Q: A phenylalanine sits on the strand running through this site, with helix and loop residues nearby. Which protein is this, and what is the starting binder?

A: The target is the phenylalanine–tRNA ligase beta subunit from Gammaproteobacteria, possibly a single domain of it. All structures here are models, so every effect on binding is predicted rather than measured.

Target: MQKFGIKGKPIVCEILASAIAERPVTQAGEISKFPANNRDIAVVVDESVPAGEVLEACRKAGGNKLVAVNLFDVYRGSNLESGKKSLAISLTVQDNEKTLEENEINAVIQAVLAELATRFNAVLRD

Starting 64-residue minibinder: MIVYFPSDVDVERVMRLVREYVPVRISVELLPDGGFRFTFEDASEEDREIILEIIRDNFGNFHN

Backbone model:
């Protein structure tokens, strides 16, 4: 019988309240920020795929215009094939030098979806 | 309420464990350094204490 060690190492987490307070450093006077564009996607992946890896893949594929990646739901409802889960991800697209056109925003989203399909066999759930 | 986790945290386990006890909306942002920022939206003071206890009990000790 193999030993039962579900977690061989404790997970160490720090709550950094001071780091939170230090992030909102004064941003007075800078108005060059152009509109941020938010698009939500839902992708179906195998249960074994860690959501954190999916988020990192989004960041990498979206490049400099992808300024935020947020996971806001994990769905395991009856409409999904056994062993699958759906990740609802908010993608925030912005360029510091111009207002992005719709086709430019869509190009970032499609790059993300293509990467997720390649790396995780992710399928868009709509 | 905002809680930061290192890049190796099991994001889904945090979400699942908290949602088992508290009906709070959770969003998780991937940070530039690879860590994660969890936002527990509209959490009451009571809910925040419950969430912190869950995190402490399941993800190790914290210090400020």

Q: Every change is in the binder. M15, on its first helix, packs against target V74. Which way does binding move with M15V?

A: Downward, in the prediction. The binder shifts and V15 has no steady contact, probably because valine lacks methionine's reach.

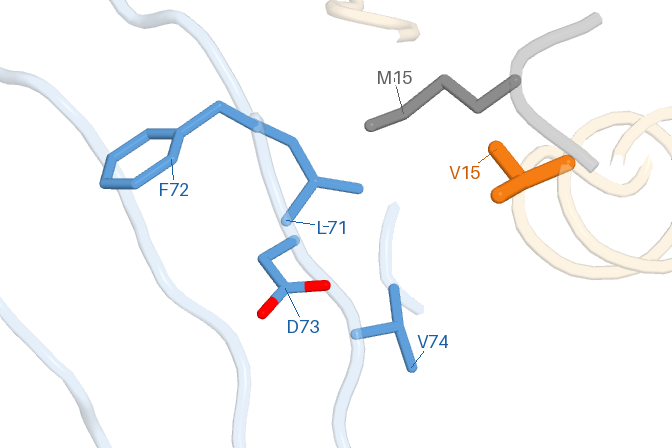
M15V near target L71 through V74, with the old side chain gray, the new one orange and target residues blue. Throughout, dashed lines are the polar contacts of just the one model drawn; the text follows the consensus of the predictions, so the two can differ.

Q: V3 has no steady target contact, while F36, on the third strand, rests against target G52 and L55. Does V3A with F36V gain affinity?

A: No, predicted affinity falls sharply. V36 loses both contacts, and backbone hydrogen bonds to target V69 and R59 disappear. Losing the ring likely leaves a hollow, though V3A may contribute.

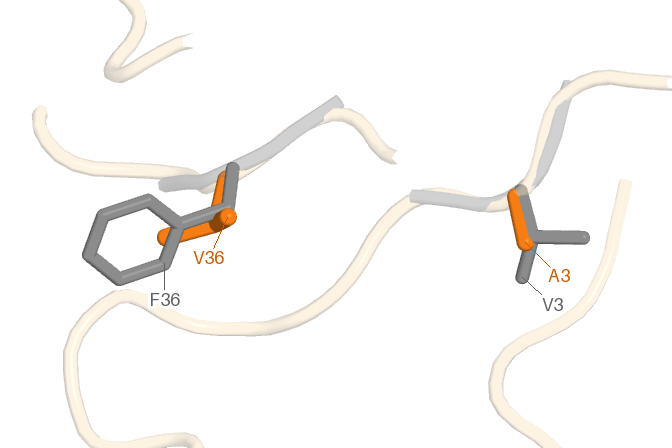
F36V and V3A, with no target residue close enough to draw.

Q: E12, on the first helix, forms salt bridges with target R76 and K85 and hydrogen-bonds to the A51 backbone. L31's backbone bonds to target R59. Does E12D with L31F damage binding?

A: It does; modelled binding suffers. D12 keeps its bridges and hydrogen bond but stops packing on K85, while F31 only grazes R59. Either loss could matter.

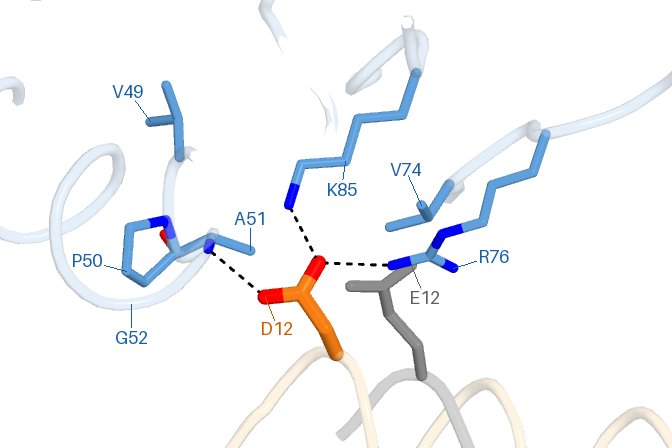
E12D beside target A51, R76 and K85.

Q: Where does binding go when E12R replaces that same glutamate and F59I alters a binder loop residue with no steady contact?

A: Steeply downward, by prediction, and no reliable pose emerges. Arginine plausibly repels target R76 and K85, though its effect is not isolated.

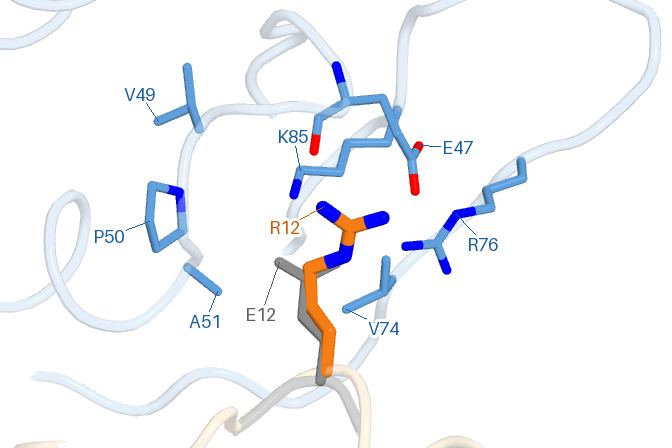
E12R near target E47, R76 and K85.

Q: I2, on the first strand, brushes target I20, and loop residue G60 makes no lasting contact. Does I2A with G60N raise affinity?

A: Yes, predicted affinity improves, and this becomes the working design. The pose shifts, but neither new residue holds onto the target, so contacts do not explain the gain.

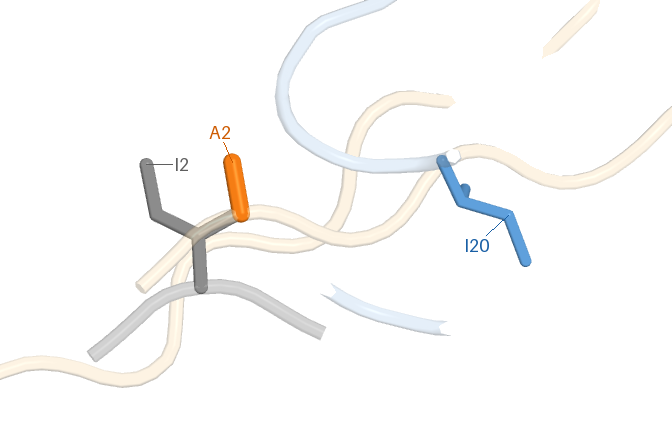
I2A near target I20.

Q: R56, on the binder's second helix, has no steady contact. Does R56A hurt?

A: It doesn't; computed binding is stable. Alanine makes no contact either, suggesting this side chain is dispensable. The change is not kept.

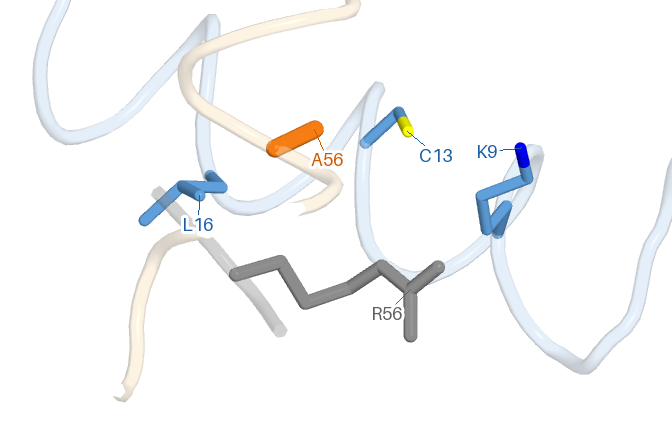
R56A with target K9, C13 and L16.

Q: A2 is free of the target, while V28, on the second strand, pairs backbones with target L71. How does binding move with A2G and V28K?

A: Far downward in the model, which finds no convincing pose. A long, charged lysine may fit poorly beside the paired strands, and glycine may loosen the fold.

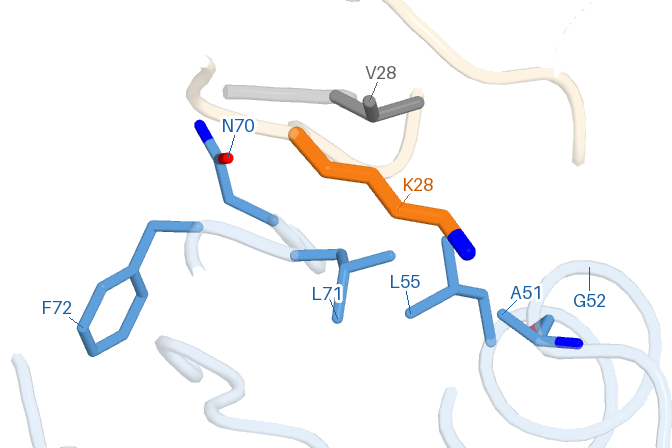
V28K near target L55, L71 and F72.

Q: Neither R37, on the third strand, nor L52, on the second helix, steadily touches the target. Is R37V with L52H a gain?

A: No, it lowers predicted affinity. H52 grazes target E14, M15 leaves target L71, and the bonding to target R59 moves from L31 and P32 to L30. The changes may act indirectly, through the binder's fold.

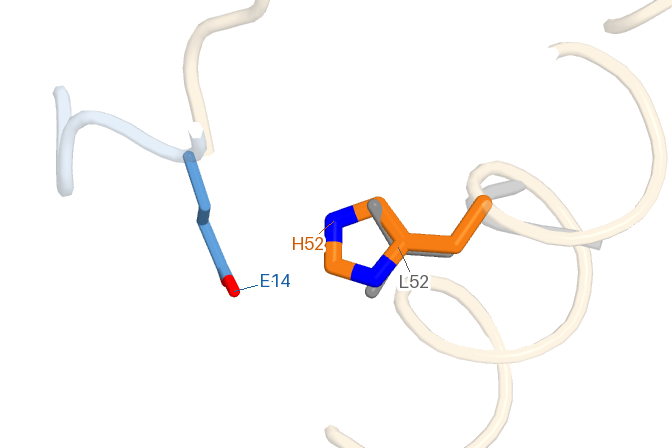
L52H near target E14.

Q: E12W replaces the salt-bridging glutamate, and E53Y a second-helix residue without steady contacts. Is the pair damaging?

A: It is; predicted binding suffers badly, with no dependable pose. Tryptophan is bulky and cannot form salt bridges, which makes it the likelier cause.

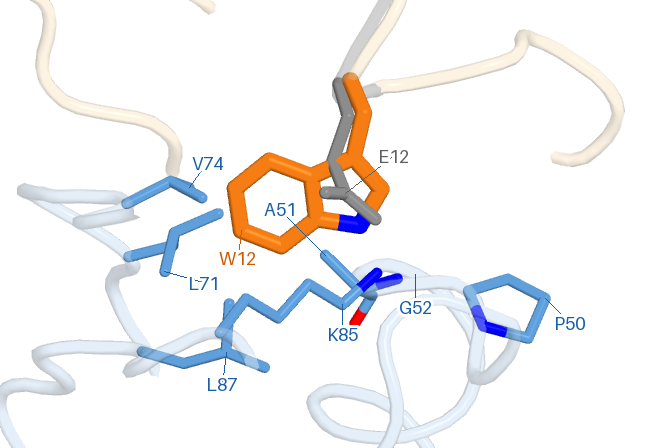
E12W near target A51, V74 and K85.

Q: L31 bonds to target R59 through its backbone, and E53 has no partner. Which direction do L31E and E53I take binding?

A: Essentially nowhere, in the prediction, so the working design stays. E31 forms no salt bridge and only skims R59, but L30's backbone picks up a bond there, perhaps compensating.

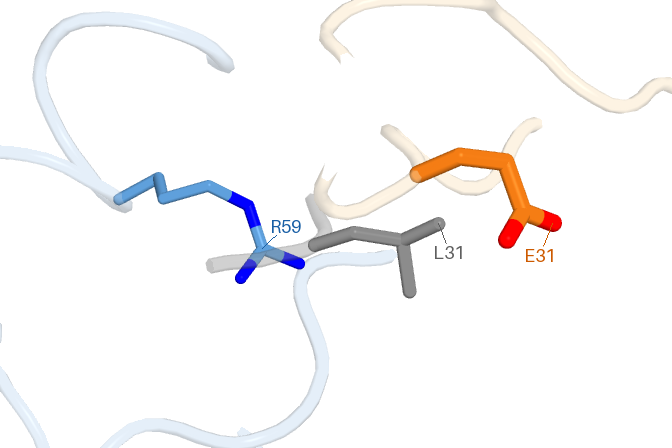
L31E beside target R59.

Q: E29, on the second strand, packs against target N70; L52 has no steady contact. Does E29G with L52A improve affinity?

A: No, modelled affinity drops. G29 barely reaches target V69 and N70, and S27 leaves target F72. Glycine may slacken the pairing strand, while L52A may weaken the core.

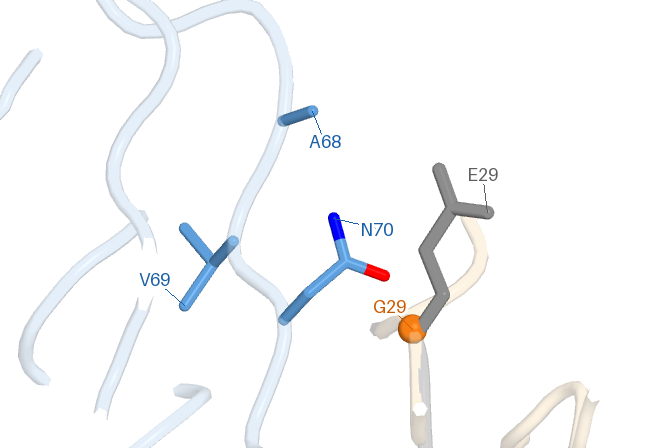
E29G beside target A68, V69 and N70.

Q: Does L31Q alone, at that backbone link to target R59, harm binding?

A: It doesn't; predicted binding holds. Q31 retains the hydrogen bond, which needs no particular side chain. The working design keeps leucine.

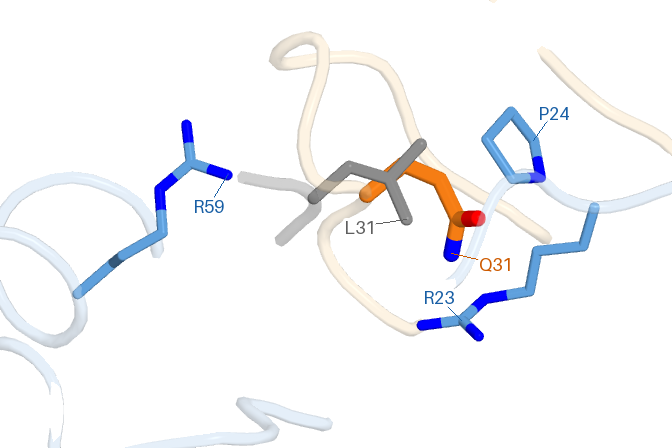
L31Q with target R23, P24 and R59.

Q: E12 bridges target R76 and K85, and V28 pairs with target L71. Where do E12H and V28S send binding?

A: Far downward, by computation, leaving no trustworthy pose. Histidine lacks the negative charge, and serine may be too polar for its place. Either could be responsible.

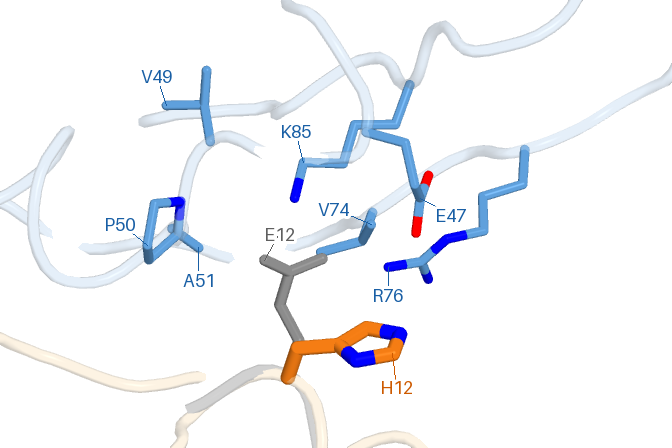
E12H near target A51, R76 and K85.

Q: S27, on the second strand, lies against target F72, and F36 against target G52 and L55. Is S27L with F36Q an affinity gain?

A: No, the predicted loss is large. L27 still meets F72, but Q36 loses its contacts and the backbone bond to target V69 goes. Polar glutamine seems a poor substitute for the ring.

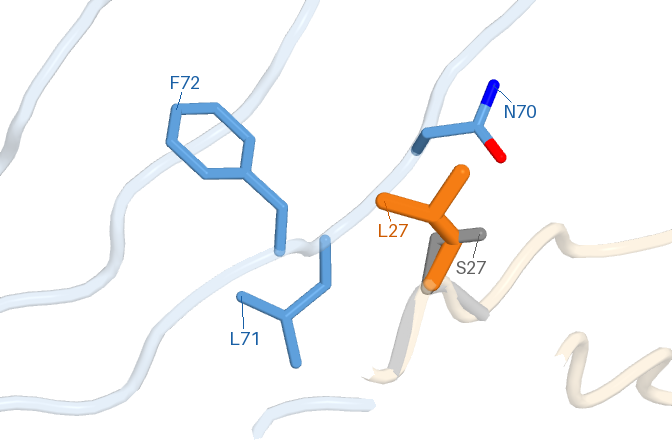
S27L beside target N70, L71 and F72.

Q: Does S27N, replacing that serine against target F72, damage binding?

A: It doesn't; predicted binding improves, and this becomes the working design. N27 packs against target N70 and hydrogen-bonds to it. The pairing of two amides probably explains the gain.

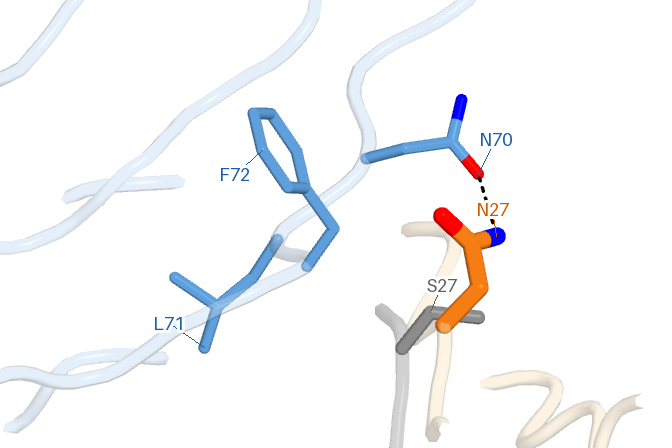
S27N beside target N70, L71 and F72.

Q: V28 pairs backbones with target L71, and E53 lacks a steady contact. Which way does binding move with V28A and E53R?

A: Upward in the model, and both changes carry forward. A28 keeps the backbone bond and R53 finds no partner. M15 moves from target V74 onto F72 and D73, while N27 lets go of target N70. Alanine may let the binder settle differently, but neither change is isolated.

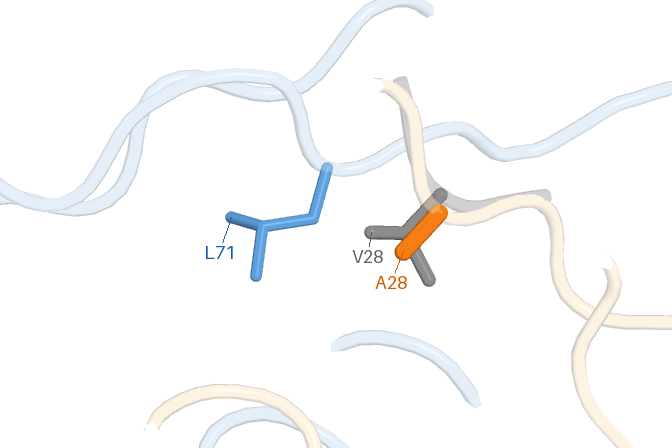
V28A beside target L71.

Q: G35 has no steady contact, and its neighbor F36 covers target G52 and L55. Do G35S and F36Y add affinity?

A: No, predicted affinity is about unchanged, and neither is kept. Y36 touches both residues only lightly, but retaining an aromatic ring may be enough.

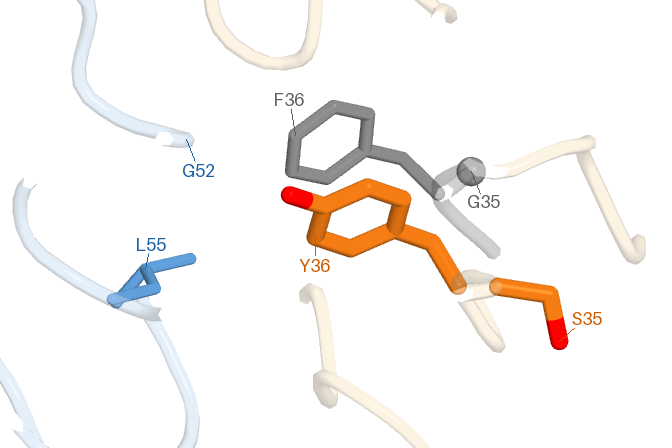
F36Y and G35S near target G52 and L55.

Q: R16, on the first helix, sits near the like-charged target R76, and loop residue P32 bonds to target R59 through its backbone. Does R16E with P32E hurt?

A: It does; computed binding weakens. E16 gains no salt bridge, E32 keeps the backbone bond, and F36 slips off target G52. Proline's rigidity may have helped position that region.

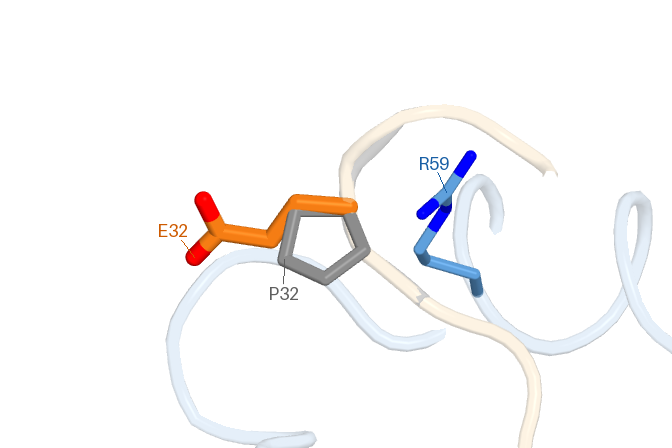
P32E near target R59.

Q: A28 pairs with target L71, and F36 packs on target G52 and L55. Where does binding go with A28W and F36L?

A: Sharply downward, in the prediction, with no credible pose. Tryptophan may crowd the strand pairing, and leucine may not fill the ring's space.

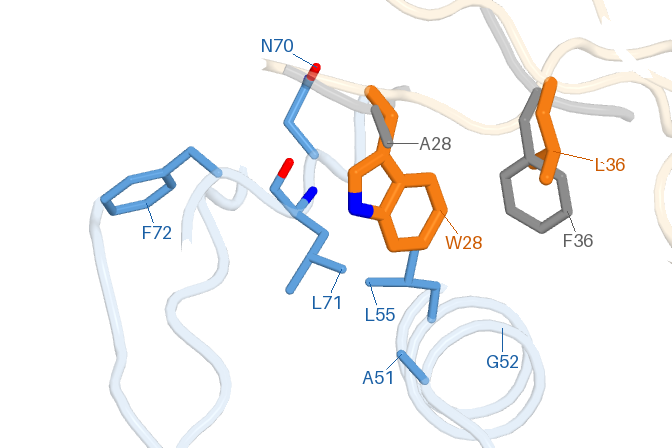
A28W and F36L near target G52, L55 and L71.

Q: Which design comes out best overall?

A: The one carrying I2A, G60N, S27N, V28A and E53R. Its modelled interface is confident, and it is predicted to bind far better than the start.

Final design: MAVYFPSDVDVERVMRLVREYVPVRINAELLPDGGFRFTFEDASEEDREIILRIIRDNFNNFHN

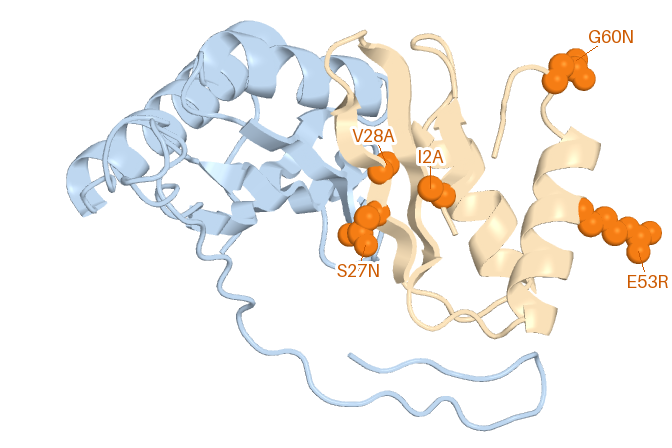
The final complex, with the target pale blue, the binder pale orange and side chains that differ from the start as orange spheres.

Q: What does this target want from a binder?

A: The predictions favor a strand that pairs with target V69 and L71 through binder positions 30 and 28, followed by backbone bonds to target R59. Alanine or valine suits position 28, and L30 packs against the target helix beside an aromatic ring at 36. On the binder's helix, they favor glutamate at 12 for target R76 and K85, and methionine's reach at 15; R19 also bridges to target D73 in the final model. Asparagine helps at 27, although its contact with target N70 does not persist, and position 31 tolerates polar side chains.

They disfavor shortening M15. They also argue against replacing E12 or P32, removing the ring at 36, glycine at 29, and bulky or polar residues at 28, though that evidence comes from paired changes.